Reading a nanobody interface on an oyster C11orf68 homolog

The surface this nanobody covers is built from helices and loops, with a cluster of acidic side chains beside a partly aromatic patch. It belongs to the UPF0696 protein C11orf68 homolog of Saccostrea cucullata, and the sequence here may be a single domain. Every structure, and every verdict on binding, comes from computation rather than measurement.

Target: DDGFGWIRVVRSEKSKYENDSDEMDVLGLKEAWENLKASARDISKDKIFELANNFRVTAGKWMFFVSTGGKGDYLWSLVAKGIVNGNTLARKAKISASTLGRECPYANVHVVCIKNDNFCDEDQVYESERTIRSLGIKCQLQYKPDIFTRLEVYKNNIWNLRPTIYISNFDVISNATIIKEVW

Starting nanobody: QVQLVESGGGLVQTGDSLRLSCAASGRTISDAALGWFRQAPGKERELVAAISRRRDRTYYADFAKGRFTISRDNAKNMLYLRMSSLKPEDTAVYYCAADTKGNGYRHPSGYDYWGQGTQVTVSS

Modelled complex:
Amino acid sequence: DDGFGWIRVVRSEKSKYENDSDEMDVLGLKEAWENLKASARDISKDKIFELANNFRVTAGKWMFFVSTGGKGDYLWSLVAKGIVNGNTLARKAKISASTLGRECPYANVHVVCIKNDNFCDEDQVYESERTIRSLGIKCQLQYKPDIFTRLEVYKNNIWNLRPTIYISNFDVISNATIIKEVW
Amino acid sequence: QVQLVESGGGLVQTGDSLRLSCAASGRTISDAALGWFRQAPGKERELVAAISRRRDRTYYADFAKGRFTISRDNAKNMLYLRMSSLKPEDTAVYYCAADTKGNGYRHPSGYDYWGQGTQVTVSS
């Protein structure tokens, strides 16, 4: 836990999608990124997938936002119990915590992140979403691959890349979810 | 360890329909996402359609929407592309491909196995 203000839950059991011999190469990724940026060409989604796969920086997360208070605590408890009890594909989740004494426009909003191992595997991402919904989570979910954070690619970057690549909405009329790719 | 063989290509006229087949061997493709790509002379290979390994999602390039249908039969280890309302612009070599590693089935870089292709020619 390198981040101040996060509460984490982890199930120690190894993911069925994880390769024991594989290792992230963040330094190689960043070097390749610098070379790619120097080309002055558009950076496509294909290149992001290629970088993620080549350097094994493939983790990503479904996220939702809650206001401070009883509903936020309840929704977090559903996620945390789901992780510990093995009811979700995800083995890790975290929630942002208030920082005592800090003033921020978003101080009363918390983000819940629920991680999976491979954002390139769309079926894994969809299965993670499905198991999150099985916990009773009906909020909008947004999906962000870790590679964007590691490369410091944020909203409104010069490459027109969107760090959020899926949005999931729960449709109360159909009682079902709809996932849209948005990048 | 997966071999993919396309069939069903040929010469057809504008407006015709054609069904491409892709037979997989070496192992079952039930755990793979599958796609059809095409490449016209002097152009880059482009995605036509893809289907997830769970079969619950399909993706089509804009030019294929409404005219082409991708399907798979895991019991027969087959992938299909039904093409209707064919146009001369659809003339290309068509390839089937598999993403067995989860590298991204809507992107060419995600595919680890490729067929050798079947020619489709659409005359005026």

Numbering runs sequentially along each chain and follows no antibody scheme. At the start, the binder's CDR2 loop (edited here between positions 52 and 59) faces the target's Asp121, Glu122 and Asp123. Its CDR3 loop (edited between 101 and 110) reaches from that cluster to the target's Phe49 and Asn53. Each round edits the best binder so far, called the reference.

1. Problem: Is a variant with serine 52 to histidine, arginine 57 to phenylalanine, arginine 106 to tyrosine and serine 109 to asparagine predicted to bind worse than the reference? Solution: Yes, worse. In the reference, Arg57 forms salt bridges with the target's Glu122 and Asp123, and Arg106 with its Glu122 and Glu181. Aromatic rings cannot supply that charge, which may matter. The variant has no reliable pose, so its new contacts are unknown.

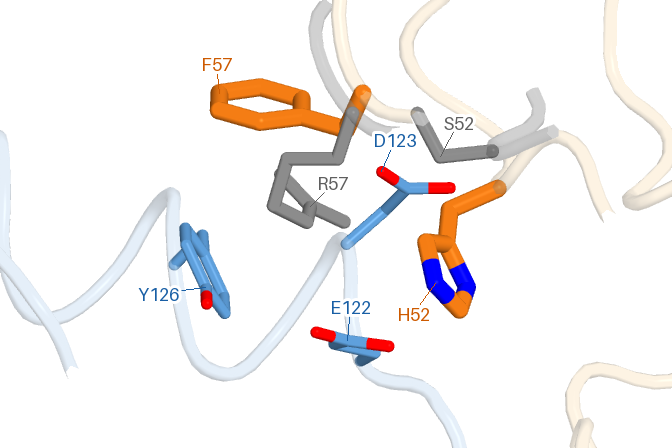
Arginine 57 to phenylalanine and serine 52 to histidine, overlaid on the reference pose near Glu122, Asp123 and Tyr126, with old side chains gray, new ones orange and target residues blue. Throughout, dashed lines are the polar contacts of just the one model drawn; the discussion ignores those that don't recur across predictions.

2. Problem: Do arginine 53 to histidine, arginine 57 to proline, glycine 104 to arginine and proline 108 to serine push predicted affinity up or down? Solution: Down. The binder gives up Arg53's salt bridges to the target's Asp121 and Asp123, along with those of Arg57. Changing a glycine and moving prolines could also reshape both loops, but the pose is too uncertain to tell.

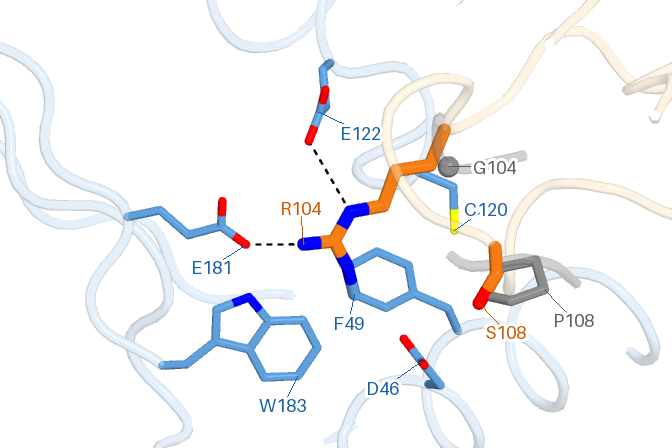
Glycine 104 to arginine and proline 108 to serine, with the target's Asp46, Phe49, Cys120 and Glu122.

3. Problem: Do arginine 54 to tyrosine, lysine 101 to proline, tyrosine 105 to methionine and arginine 106 to lysine strengthen or weaken the modelled complex? Solution: They weaken it, leaving no dependable pose. Methionine lacks the hydroxyl with which the binder's Tyr105 can hydrogen-bond to the target's Glu122. Lysine keeps Arg106's charge but not its broad bonding group. Neither can be blamed alone.

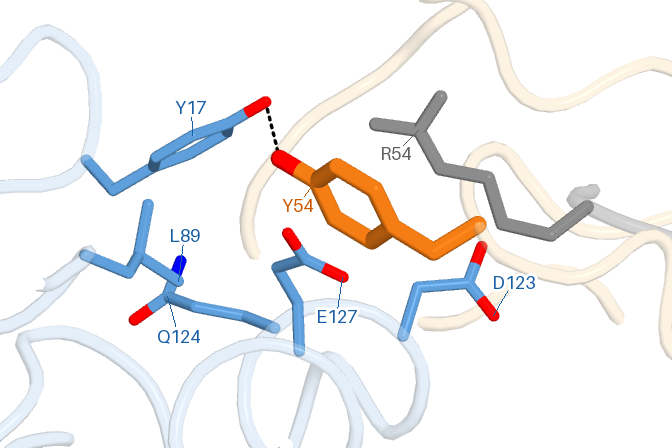
Arginine 54 to tyrosine, with the target's Tyr17, Asp123 and Glu127.

4. Problem: Would serine 52 to threonine, arginine 57 to asparagine, proline 108 to leucine and serine 109 to asparagine improve our hit? Solution: No, a predicted setback, with uncertain docking. The binder's Ser52, Pro108 and Ser109 only graze the target, so losing Arg57's salt bridges with no replacement charge is the most visible suspect.

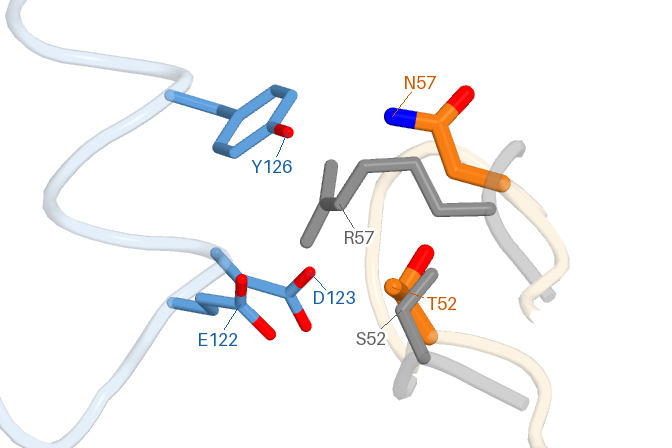
Arginine 57 to asparagine and serine 52 to threonine, with the target's Glu122, Asp123 and Tyr126.

5. Problem: With lysine 101 to asparagine, tyrosine 105 to lysine and histidine 107 to phenylalanine, is binding expected to be worse? Solution: Yes, worse. The binder's His107 rests against the target's Lys45, Asp46 and Phe49, where another ring seems reasonable, as does a lysine near its Glu122. No trustworthy pose emerges, and the old contacts do not explain why.

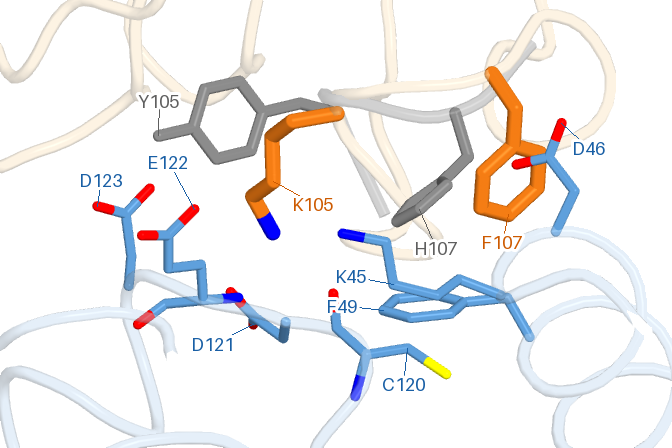
Histidine 107 to phenylalanine and tyrosine 105 to lysine, overlaid on the reference pose near the target's Asp46, Phe49 and Glu122.

6. Problem: Which way do serine 52 to asparagine, arginine 54 to tyrosine, aspartate 56 to leucine and tyrosine 105 to aspartate move computed affinity? Solution: Down, and the placement is unresolved. Removing the binder's Asp56 takes a negative charge away from the target's Asp123, but Asp105 introduces one where tyrosine meets the target's Glu122. This may simply trade one repulsion for another.

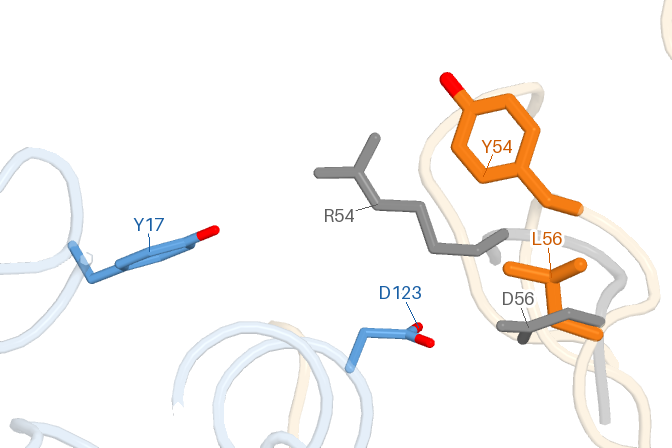
Aspartate 56 to leucine and arginine 54 to tyrosine, overlaid on the reference pose near the target's Tyr17 and Asp123.

7. Problem: Does arginine 53 to tyrosine, by itself, strengthen or weaken the predicted complex? Solution: It weakens it, and no firm pose remains. Neutral tyrosine cannot make salt bridges to the target's Asp121 and Asp123, and in these surroundings apparently nothing makes up for them.

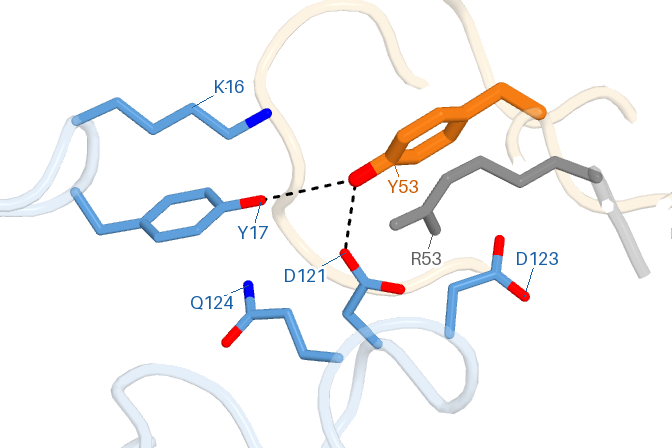
Arginine 53 to tyrosine, with the target's Tyr17, Asp121 and Asp123.

8. Problem: Would combining arginine 53 to tyrosine, glycine 102 to phenylalanine, asparagine 103 to arginine and histidine 107 to phenylalanine improve on the reference? Solution: Yes, a predicted improvement, and this becomes the reference. The binder's Tyr53 hydrogen-bonds to the target's Tyr17 and keeps the backbone hydrogen bond with Asp123. Phe102 keeps glycine's bond to the target's Asn118 and lies against Asp121, though the backbone pairing there is lost. Arg103 and Phe107 preserve their predecessors' contacts, with the target's Asn53 and the Phe49 patch respectively. Tyr53 alone is unfavorable, so its value evidently depends on the accompanying edits.

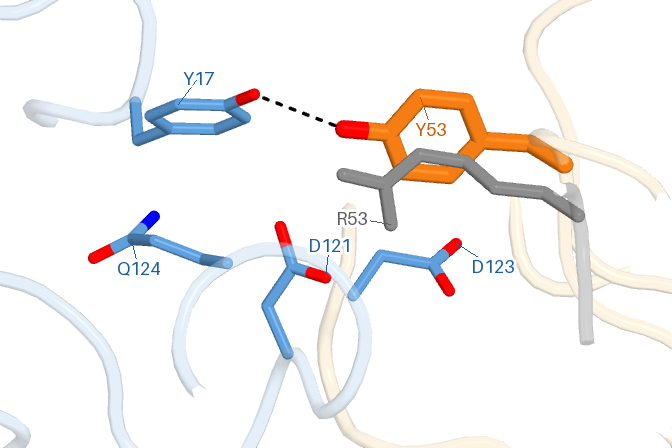
Arginine 53 to tyrosine, with the target's Tyr17, Asp121, Asp123 and Gln124.

9. Problem: Is the tyrosine 105 to arginine variant predicted to bind worse than the new reference? Solution: Yes, far worse. The binder's Tyr105 now only brushes the target's Glu122 and Asp123, and a positive charge would seem to suit them. Yet the variant finds no convincing pose, which these contacts do not account for.

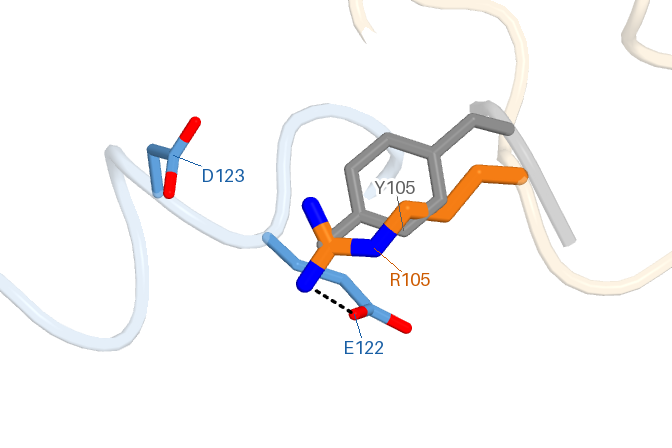
Tyrosine 105 to arginine, with the target's Glu122 and Asp123.

10. Problem: What is your view on arginine 57 to leucine: does predicted affinity go up or down? Solution: Sharply down, with no settled pose. The binder's Arg57 makes a salt bridge to the target's Glu122 and both hydrogen-bonds to and leans on its Tyr126. Leucine offers only nonpolar contact, which seems insufficient in this setting.

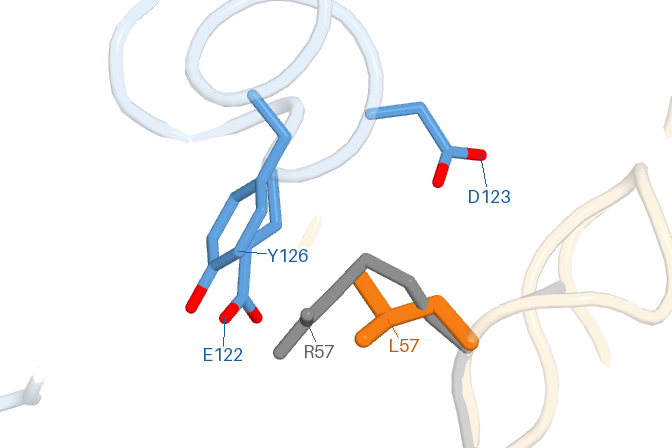
Arginine 57 to leucine, overlaid on the reference pose near the target's Glu122, Asp123 and Tyr126.

11. Problem: Do tyrosine 53 to isoleucine, phenylalanine 102 to isoleucine and phenylalanine 107 to serine strengthen or weaken the modelled complex? Solution: They weaken it greatly, and the docking is unreliable. Ile53 has no hydroxyl for the target's Tyr17, and Ser107 offers little surface to its Phe49. Either could matter, while the effect of Ile102 cannot be separated out.

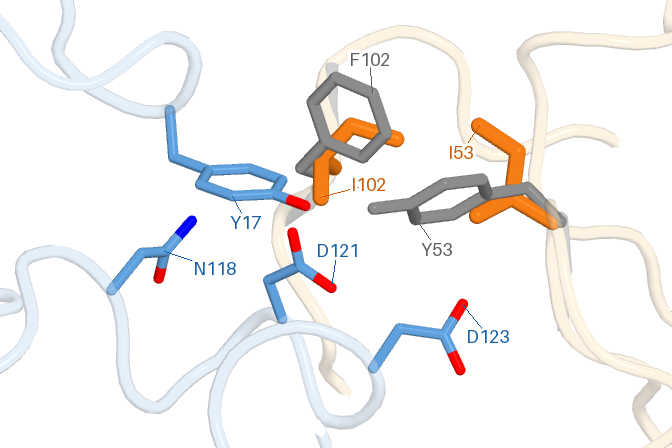
Phenylalanine 102 and tyrosine 53 to isoleucine, overlaid on the reference pose near the target's Tyr17, Asn118 and Asp121.

12. Problem: Would we gain from serine 52 to asparagine, arginine 57 to serine and tyrosine 59 to tryptophan? Solution: No, a large predicted setback, without a clear pose. The binder's Arg57 and Tyr59 both bond to the target's Glu122, so these edits may undermine that anchor from two sides.

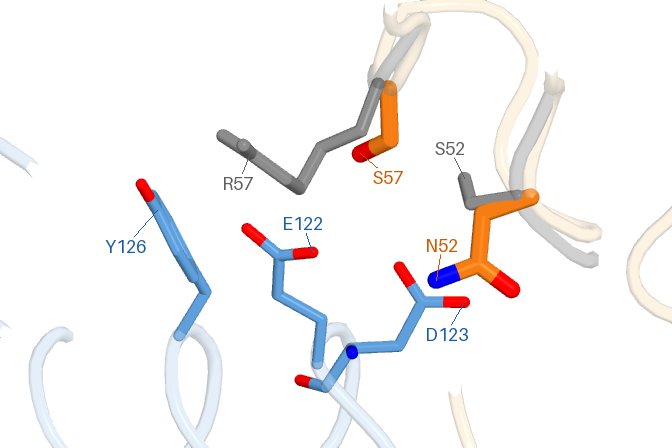
Arginine 57 to serine and serine 52 to asparagine, overlaid on the reference pose near the target's Glu122, Asp123 and Tyr126.

13. Problem: Is a variant with serine 52 to glutamine, arginine 54 to threonine, phenylalanine 102 to tyrosine and tyrosine 105 to glutamine expected to bind worse? Solution: Yes, much worse, and its placement is doubtful. Threonine removes a like charge near the target's Lys16 but shortens the side chain resting on its Asp123. Gln52 might also crowd that aspartate.

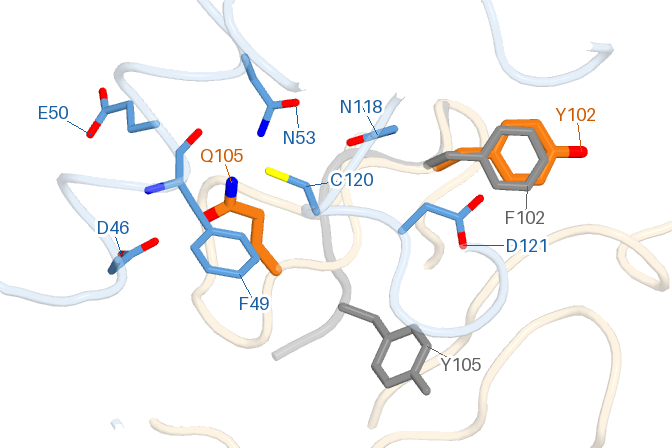
Phenylalanine 102 to tyrosine and tyrosine 105 to glutamine, with the target's Phe49, Asn53, Asn118 and Asp121.

14. Problem: Do serine 52 to glycine, arginine 57 to leucine and tyrosine 105 to arginine together push predicted affinity up or down? Solution: Up, and all are carried into the new reference. The binder's Arg105 forms salt bridges with the target's Glu122 and Asp123, while Leu57 lies against its Glu122 and Tyr126. Nearby, the binder's Arg54 gains contacts with the target's Asp123 and Glu127, and Asp56 no longer sits close to Asp123, although Arg103 loses its hydrogen bond to the target's Asn53. Leu57 and Arg105 each fare badly alone, so perhaps the acidic cluster favors one arginine between these positions, with CDR3 taking over the job. Gly52 still just skims the target's Asp123 and may give the loop room, but its share is not isolated.

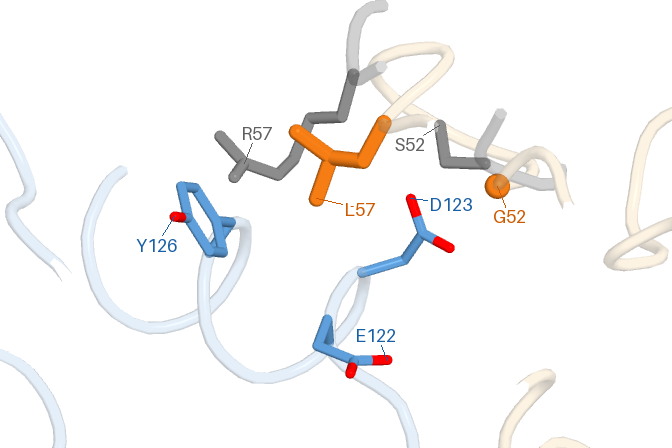
Arginine 57 to leucine and serine 52 to glycine, with the target's Glu122, Asp123 and Tyr126.

15. Problem: Do glycine 52 to serine, leucine 57 to valine, phenylalanine 102 to tryptophan and arginine 105 to tyrosine strengthen or weaken the computed complex? Solution: They weaken it severely, leaving no credible pose. Neither binder position 57 nor 105 now offers a charge to the target's Glu122, much as in round 10. Tryptophan may also be bulky where Phe102 now meets the target's Lys16 and Tyr17.

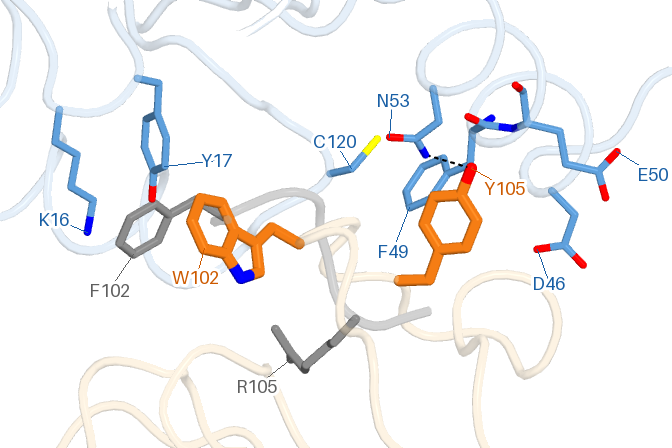
Phenylalanine 102 to tryptophan and arginine 105 to tyrosine, with the target's Lys16, Tyr17, Phe49 and Asn53.

16. Problem: Would phenylalanine 102 to isoleucine alone improve our hit? Solution: Yes, a predicted improvement, and it becomes the reference. The binder's Ile102 keeps the backbone hydrogen bond with the target's Asn118 and the contact with Tyr17, but touches Asp121 in place of Lys16. Arg105 gains a salt bridge to the target's Asp121, and Leu57 reaches its Asp123. The smaller side chain may seat the loops better, outweighing salt bridges lost from the binder's Arg54 and Arg103 to the target's Glu127 and Asp22, respectively.

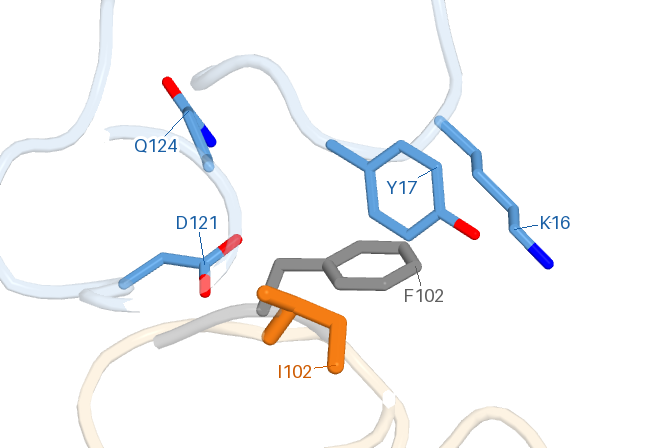
Phenylalanine 102 to isoleucine, with the target's Lys16, Tyr17, Asp121 and Gln124.

17. Problem: With tyrosine 53 to aspartate, leucine 57 to tyrosine and arginine 103 to asparagine, is predicted binding worse? Solution: Yes, far worse, with no secure pose. The binder's Tyr53 now hydrogen-bonds to the target's Asp121 and nestles against Tyr17 and Asp123, so an aspartate there probably meets repulsion. Asn103 removes a like charge beside the target's Arg56, but any benefit is hidden.

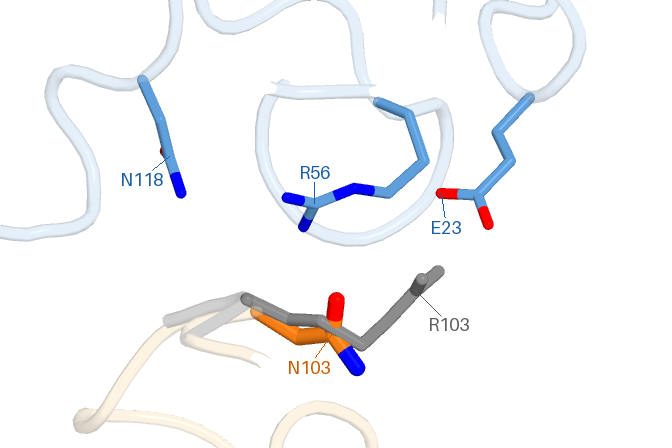
Arginine 103 to asparagine, overlaid on the reference pose near the target's Glu23, Arg56 and Asn118.

18. Problem: Where do tyrosine 53 to aspartate, arginine 55 to histidine, leucine 57 to methionine and glycine 110 to glutamate take modelled affinity, up or down? Solution: Far down, and the docking is uncertain. His55 should ease repulsion from the target's Arg130, but Asp53 again faces the acidic cluster, and Glu110 adds charge and bulk near the target's Asn53. Asp53 is a likely contributor, though it is not tested alone.

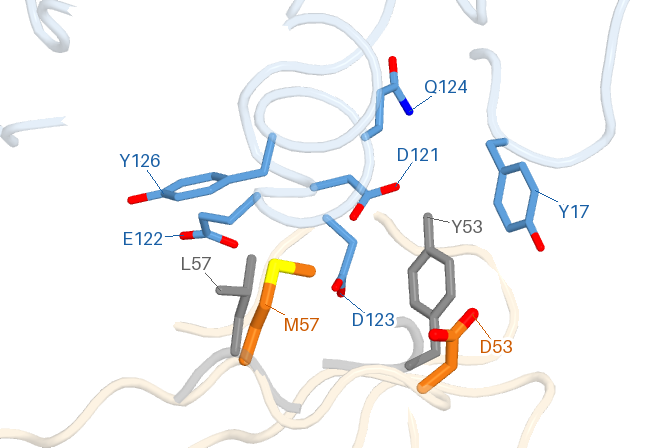
Leucine 57 to methionine and tyrosine 53 to aspartate, overlaid on the reference pose near the target's Tyr17, Asp121, Asp123 and Tyr126.

The best design is the reference from round 16. It is predicted to bind far better than the start, with a confidently modelled interface, and it carries Gly52, Tyr53, Leu57, Ile102, Arg103, Arg105 and Phe107.

Final nanobody: QVQLVESGGGLVQTGDSLRLSCAASGRTISDAALGWFRQAPGKERELVAAIGYRRDLTYYADFAKGRFTISRDNAKNMLYLRMSSLKPEDTAVYYCAADTKIRGRRFPSGYDYWGQGTQVTVSS

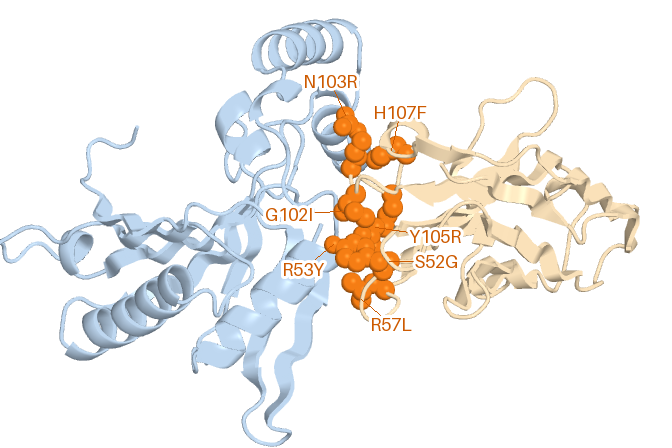
The whole final complex, with the target pale blue, the binder pale orange and side chains that differ from the start as orange spheres.

What does this target want from a binder? The predictions favor well-placed positive charge at its acidic cluster: Arg105 engages the target's Asp121, Glu122 and Asp123, and Arg106 links its Glu122 and Glu181. Around that center they favor close-fitting uncharged side chains: Tyr53 and the compact Ile102 against the target's Tyr17 and Asp121, Leu57 against its Tyr126, and Phe107 against its Phe49. At the rim, the binder's Asp31 pairs with the target's Lys16, and Ser109 hydrogen-bonds to its Asn53 and Asn54.

The predictions disfavor variants with aspartate at binder position 53 or 105, anything larger than serine at 52, or no arginine at either 57 or 105, although most of that evidence comes from combined edits. Above all, they favor judging edits in context: Tyr53, Leu57 and Arg105 each lower predicted binding alone, yet all belong to the best design.